The target was the bacterial S23 ribosomal protein: MAGKGEIKSYRDLLIWQKGMELAKRVYTLTRVFPNDERFGLTAQMRRAAVSVPSNIAEGQARHGRLEFVHFLSHAEGSLAEVDTQLTLAVELGYCRPCDADRSLVTVAELQKMLASLRGKLAGRLTLHHEPTAALVPSH

The starting minibinder was: SALEDYRDLADYLEELIDEAGPDQFGFTYAVIQVITALVKDEEDLTEEEADEVLERLERLKNKFIRKVRAQ

Here is the predicted structure of the unmutated complex.
């Protein structure tokens, strides 16, 4: 996949790796949800969880820091959706609070990391800024 | 089952590809890559099951590429 277009690998970003971890946890957790939710809450949670690393990857692939900031904001939105859906799943009795906690911790960690990166990028908006592999904006 | 889960995810991806406009091509491509990585890391799929899903994902990627080229 790294050879598609001229894009540097987002796979090296810690935020992307953490987003993939969250997606895997959501998939595992939702396997215990009732079959009635297969096309409801289960599908919605899985789509939101996949959107987190997808938005991070899209933002990294763009050539401008402004675009990266916008896609990080989208990833934060997807995280809020996952947080709400996890909370709802516990309230509906689909999983125990302790089973959801690990995913909620990952959500909170990602929210802090994304907000910090977005703030730094927004405060340093220039079209020629050079990225680094760990937290880098494009350009 | 894990297989059923990834078939559902592939159905979602196909819908995403069909509906994607040019502003969403990058995101759609990223989703293909994320789903592929999830399948490759899935411990609850047999080799045959993983091959089935990965083959479908490859066909969906090719469908997406054709859509992008038609723009």
């Amino acid at each position: 996949m790294a050879g598609k277009g001229e894009i540097k690998s987002y796979r090296d970003l810690l935020i992307w790796q953490k987003g993939m971890e969250l997606a895997k946890r959501v998939y595992t957790l939702t396997r215990v949800f009732p079959n009635d939710e297969r096309f409801g809450l289960t599908a919605q949670m899985r789509r939101a969880a996949v959107s987190v690393p997808s938005n991070i990857a899209e933002g990294q692939a763009r050539h401008g820091r402004l675009e990266f900031v916008h896609f990080l904001s989208h990833a934060e939105g997807s995280l809020a959706e996952v947080d709400t859906q996890l909370t709802l799943a516990v309230e509906l009795g689909y999983c125990r609070p302790c089973d959801a906690d690990r995913s909620l911790v990952t959500v909170a960690e990602l929210q802090k990391m994304l907000a910090s990166l977005r703030g730094k990028l927004a405060g340093r908006l220039t079209l020629h800024h050079e990225p680094t592999a760990a937290l880098v904006p494009s350009h | 089952s894990a297989l059923e889960d990834y078939r559902d995810l592939a159905d979602y991806l196909e819908e995403l590809i069909d509906e994607a406009g040019p502003d969403q091509f990058g995101f759609t491509y990223a989703v293909i890559q994320v789903i592929t990585a999830l399948v490759k890391d899935e411990e609850d799929l047999t080799e045959e099951e993983a091959d089935e899903v990965l083959e479908r994902l490859e066909r969906l990627k090719n469908k997406f590429i054709r859509k992008v080229r038609a723009q």

All structures and binding outcomes described here were computed by a predictive model rather than measured.

The first candidate carried E4Q and D41E. Binder E4 and D41 lay against target R38 and K24, respectively, each forming a salt bridge. For this pair, predicted binding was about steady, and the starting design remained the parent. Q4 kept only the packing, E41 kept only the salt bridge, and binder Q33 lost a hydrogen bond to target Y10, all apparently at little net cost.

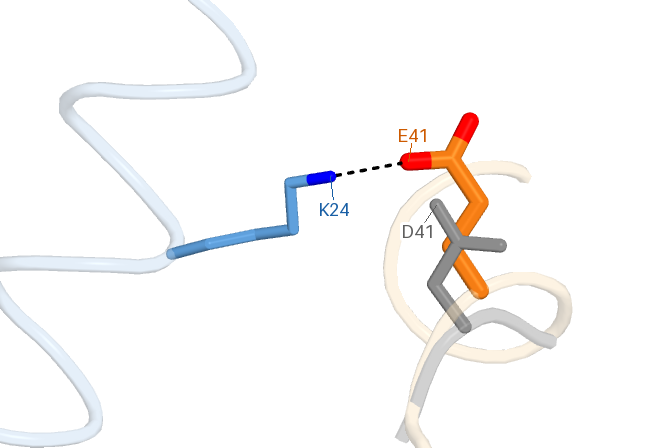
D41E beside target K24, with the old side chain gray, the new one orange and the target residue blue. Each close-up shows one of several predicted models, with close polar atoms joined by dashes; the text follows the consensus of the predictions, so the two can differ.

Next came L9W, Y12N and Y29M. On the binder's first helix, L9 rested on target Y27 and Y12 on target R47, while Y29, on its second, had no consistent partner. The way I read the prediction, this was a large loss for binding. The model could no longer place the binder reliably. Crowding at position 9 or lost packing at 12 could have been responsible.

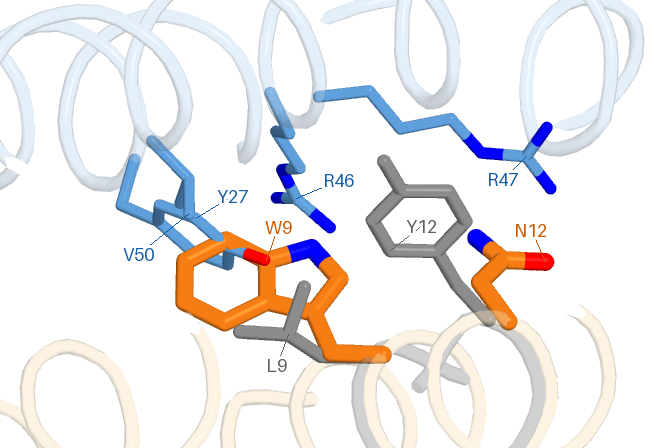
L9W and Y12N laid onto the parent's pose, with target Y27, R46, R47 and V50.

D44W replaced a binder loop aspartate that paired with target R31. What it produced was weaker predicted binding, with no well-defined docking position. Losing a charge beside the arginine, or fitting an indole into the loop, may have been the cost.

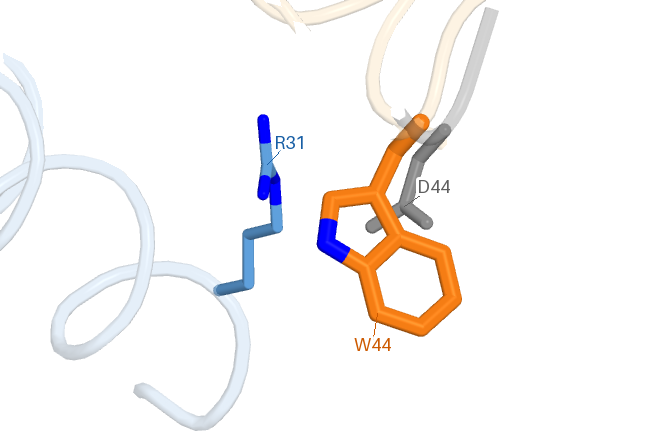
D44W beside target R31.

D5E lengthened a first-helix aspartate that packed against target Y27 and R46 and formed salt bridges with R31 and R46. In silico, affinity declined relative to the parent, and the binding mode became uncertain. Since the charge was unchanged, I suspect this site needed the shorter reach of aspartate.

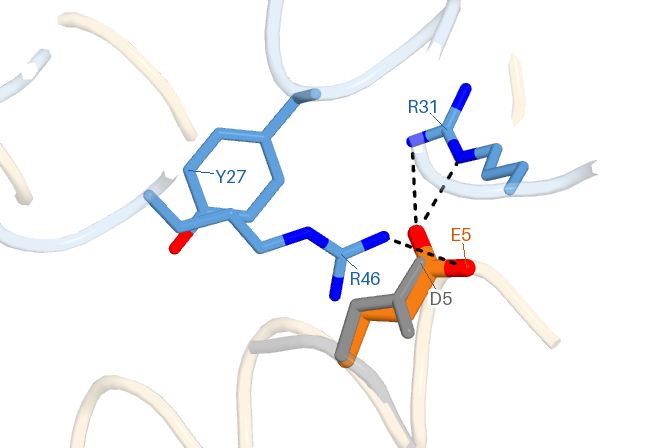
D5E among target Y27, R31 and R46.

E4D, Y12V and D41S shortened the side chains that met target R38, R47 and K24, respectively. Given these mutations, predicted binding dropped. No convincing complex emerged, perhaps because three contacts with basic residues were disturbed at once.

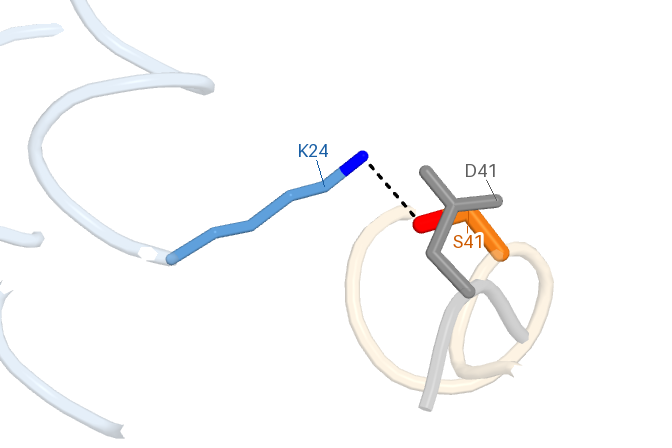
D41S beside target K24.

D8G removed a first-helix side chain that formed a salt bridge with target R38. For this candidate, modelled binding was lower, and the binder's placement was unresolved. Glycine both deletes the charge and tends to loosen a helix, and either could have mattered.

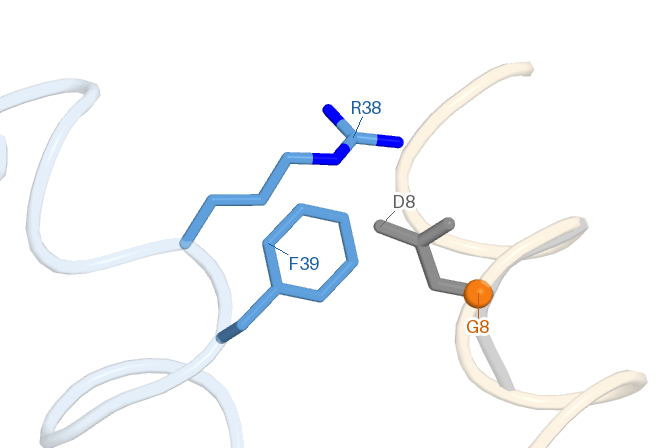
D8G near target R38 and F39.

V31T, A37T and E55A came together. On the binder's second helix, V31 grazed target V50 and S54, and A37 grazed target R11 and M20; E55, on its third, made no lasting contact. As I saw it, the set was a predicted gain for binding, and it became the parent. T31 hydrogen-bonded to target S54 and T37 packed against M20, while A55 stayed out of contact and binder Q33 lost its bond to target Y10. A hydroxyl suits a neighbouring serine, and threonine offers methionine more surface than alanine does, so the threonines plausibly helped, though no mutation was isolated here.

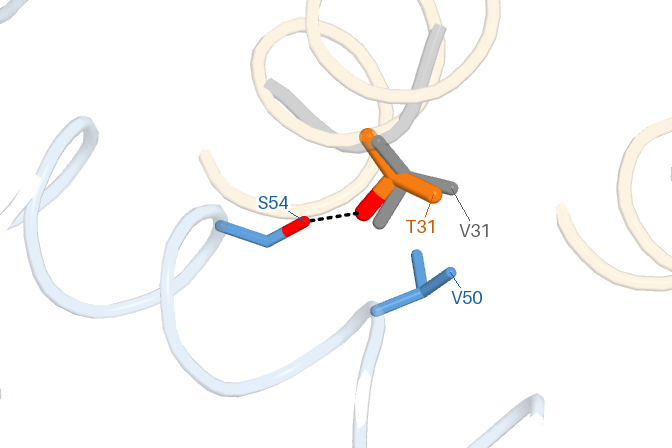
V31T beside target V50 and S54.

I65D put a charge in place of a third-helix isoleucine that had no persistent contact with the target. It produced much tighter predicted binding and was carried forward. D65 had no stable partner either, so the contacts did not explain the result. A more negative binder may have suited this basic target surface, or the helices may have settled differently.

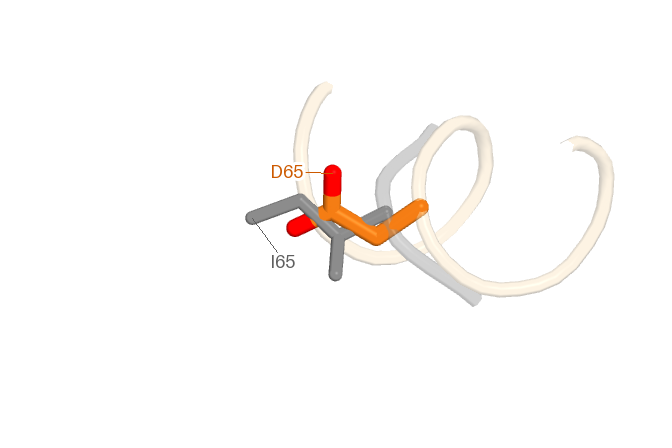
I65D, with no target residue near enough to draw.

The next candidate combined E4Q and Y6K. In this parent, binder E4 no longer held a steady contact, and Y6 leaned on target Y27. Computed affinity improved over the parent, and both mutations were kept. Q4 packed against target R38, and binder E15 gained a salt bridge to target R47. K6 sat near the like-charged target R31, ordinarily a penalty, so the benefit may have come from a small adjustment of the whole first helix.

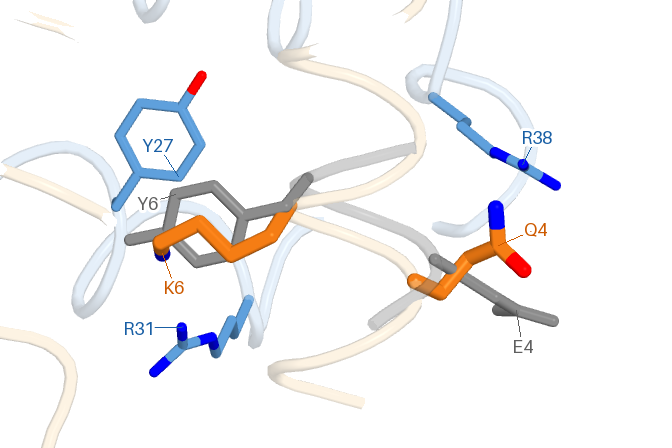
Y6K and E4Q with target Y27, R31 and R38.

A2I, I35P and E42D followed. Binder A2 brushed target R31, I35 brushed target V50, and the loop residue E42 formed a salt bridge with R31. With these changes, predicted binding fell sharply. I2 packed against R31 and D42 kept the bridge, but P35 made no regular contact. Binder V34 traded target S54 for V50, L38 picked up target Y27, and T37 lost a hydrogen bond that it had by then formed with target R11. My guess is that proline distorted the second helix.

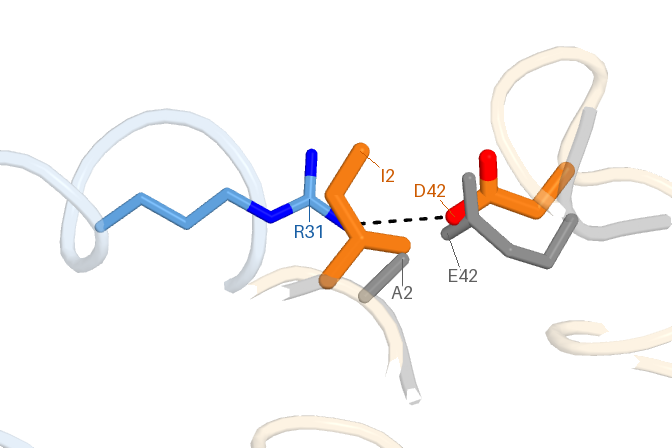
E42D and A2I around target R31.

K6Y and T31V restored two starting residues, alongside T37Q. In the parent, K6 lay near target R31, T31 bonded to target S54, and T37 engaged target R11 and M20. For this combination, expected binding was far lower. Q37 preserved both contacts, but Y6 only skimmed R31, V31 could not make the hydrogen bond, and the bridge from binder E15 to target R47 disappeared. Undoing earlier changes probably contributed, although the longer glutamine could not be cleared of blame.

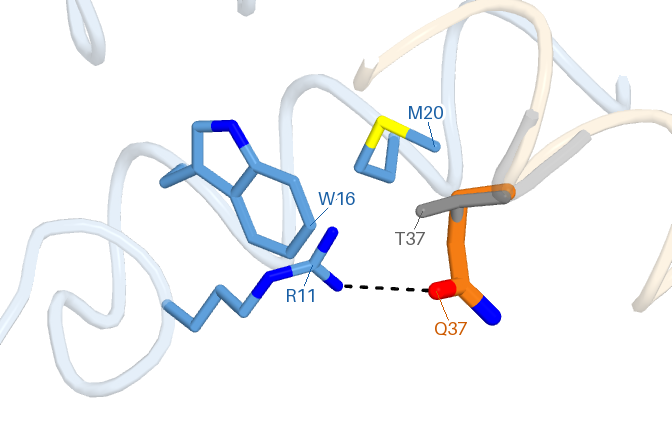
T37Q with target R11, W16 and M20.

T37V alone swapped hydroxyl for methyl on the threonine that bonded to target R11 and rested on M20. To my eye, the prediction was a heavy loss for binding. Valine, nearly identical in shape, still met M20 but lost the hydrogen bond. This was good evidence that the polar contact with R11 mattered in this parent.

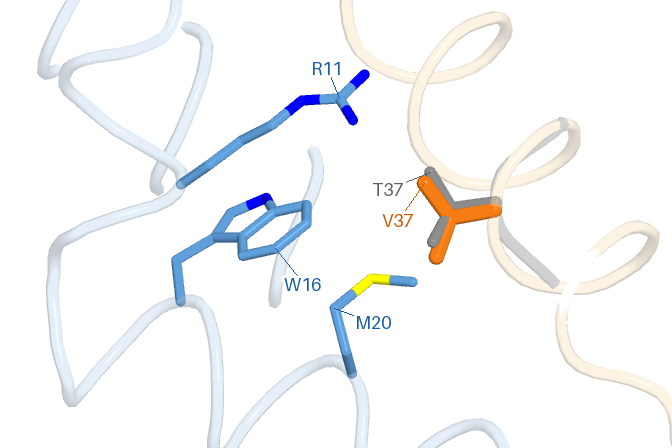
T37V with target R11, W16 and M20.

T31I and V34I enlarged two second-helix residues: T31, bonded to target S54, and V34, nestled against target M20, P53 and S54. What they produced in the model was much weaker binding. I31 merely packed against S54, I34 added target W16 to its contacts, and binder L38 came away from target A23. Extra hydrophobic contact apparently did not repay the lost hydrogen bond, and the bulk may have lifted the helix.

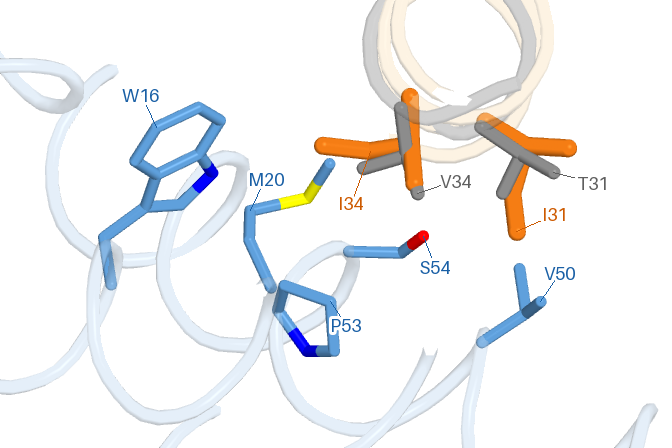
V34I and T31I with target W16, M20, V50, P53 and S54.

Another candidate brought D8Y, Y12Q and Q33D. Binder D8 paired with target R38, Y12 lay along target R47, and Q33 lightly touched target Y10 and R11. In silico, affinity declined steeply relative to the parent. D33 gained a hydrogen bond to Y10 and a salt bridge to R11, but Y8 exchanged its bridge for packing against target F39 and A43, and Q12 scarcely reached A43 and R47. Binder Q4, E15 and V34 also lost target R38, R47 and S54, respectively. The damage along the first helix probably outweighed anything D33 offered.

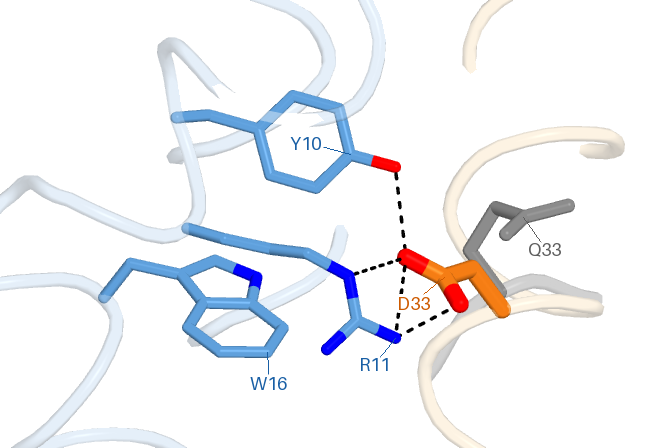
Q33D with target Y10, R11 and W16.

L9K and Y12L changed the residues seated on target Y27 and R47. Given this pair, predicted binding dropped a long way, and the model found no dependable arrangement for the complex. A lysine among the target's arginines seemed a likely liability, as did losing the flat ring against R47.

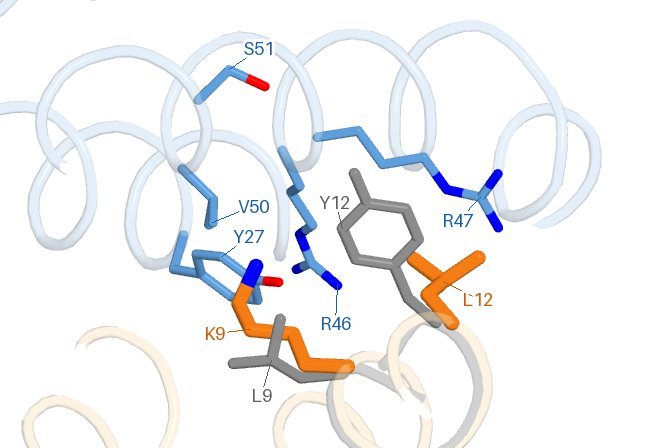
Y12L and L9K laid onto the parent's pose, with target Y27, R46, R47, V50 and S51.

G26N and T37Y altered a second-helix glycine just touching target E58 and the threonine facing target R11 and M20. For these mutations, computed binding was much lower, and the docking was too uncertain to read contacts from. Tyrosine may have been too large for the threonine's place, but either mutation could have been responsible.

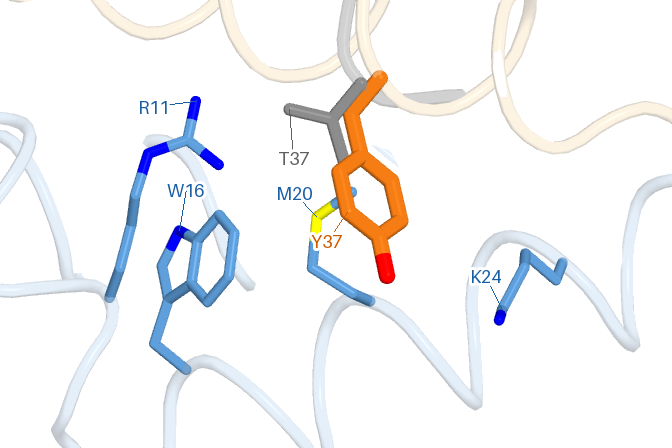
T37Y with target R11, W16, M20 and K24.

G26N was then made alone, at the glycine bordering target E58. I read the result as a major predicted loss for binding, so this mutation was costly even without T37Y. N26 did pack against E58. Perhaps the close approach left little room for a side chain, or the backbone needed glycine's freedom.

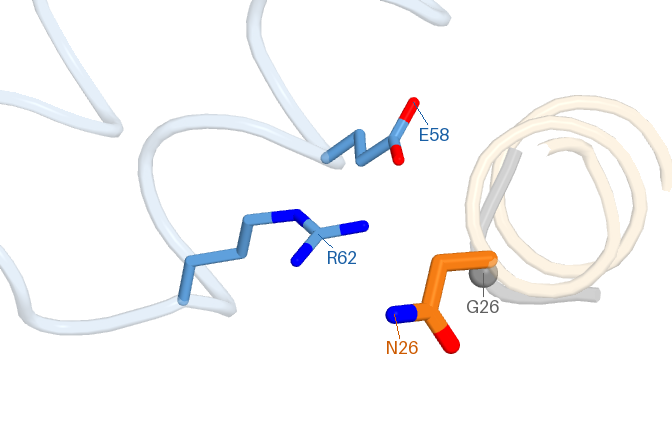
G26N near target E58 and R62.

A2T, K6M and G26P changed two residues near target R31, together with that same glycine beside target E58. They yielded far weaker predicted binding. T2 grazed target Y27 and R31, M6 exchanged the charge repulsion for packing against Y27, and P26 pressed on E58. Those contacts looked harmless, but after G26N I suspected the loss of glycine most.

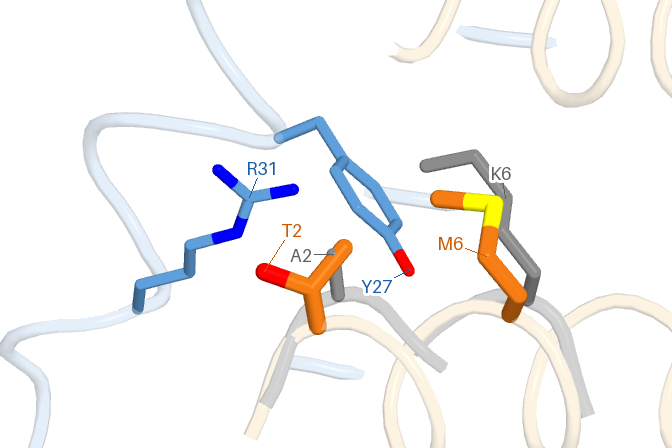
K6M and A2T with target Y27 and R31.

Y12P, V34I and E42I replaced the tyrosine on target R47, the valine on target M20, P53 and S54, and the glutamate paired with target R31. Modelled affinity fell far below the parent's. P12 touched target R46 and R47, I34 added V50, and I42 gave up its salt bridge to lie against Y27. Binder D8 and D11 gained contacts with target R38, and L9 a backbone hydrogen bond with target Y27, while D5 lost its packing on Y27 and T37 its bond to R11. A proline within the helix and the lost polar contacts probably counted for more than the additions.

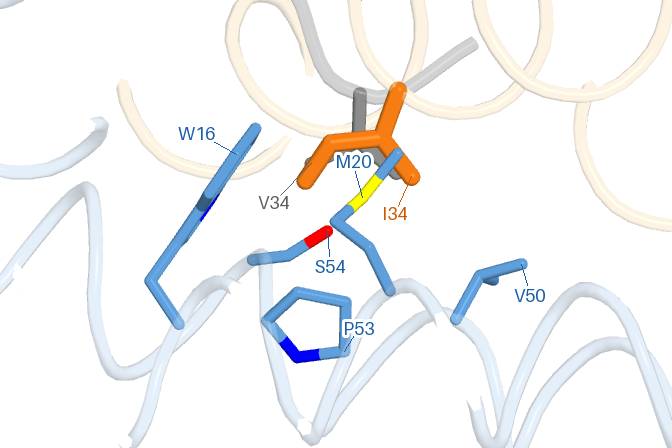
V34I with target W16, M20, V50, P53 and S54.

The best design overall carried E4Q, Y6K, V31T, A37T, E55A and I65D. It had a confidently modelled interface and was predicted to bind far better than the start.

Its sequence was: SALQDKRDLADYLEELIDEAGPDQFGFTYATIQVITTLVKDEEDLTEEEADEVLARLERLKNKFDRKVRAQ

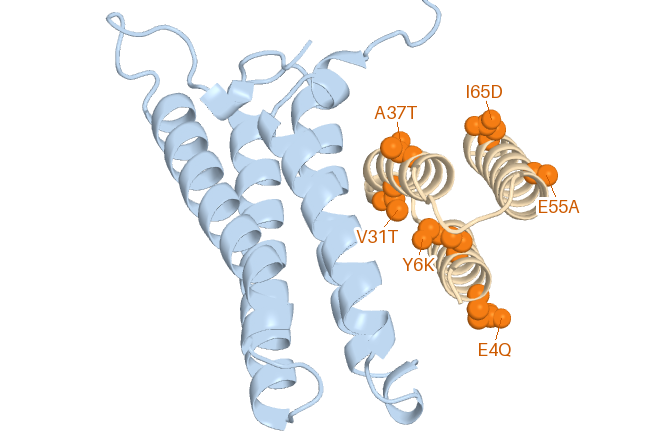
The final complex, with the target pale blue, the binder pale orange and side chains that differ from the start as orange spheres.

What the predictions favored was a binder that met the target's basic residues with well-placed acids. On the first helix, that meant a short aspartate at 5 for target R31 and R46, D8 for R38 and E15 for R47, with L9 and the aromatic Y12 packing against target Y27 and R47. Further along, binder D41 and E42 paired with target K24 and R31. A neutral glutamine sufficed at binder position 4, and aspartate was strongly preferred to isoleucine at 65, outside the interface.

On the second helix, the predictions favored a close fit: glycine at 26, and small, hydrogen-bonding threonines at 31 and 37 for target S54 and R11. Binder V34 and L38 covered the patch around target M20, while F27 and A30 lay over target S54, although none of these four was tested alone. Candidates that put proline in a helix, replaced Y12 or G26, removed the acid at 8, or enlarged the residues at 31, 34 or 37 all fared worse, often with other mutations alongside. New packing repeatedly failed to rescue predicted binding in candidates that had given up these features.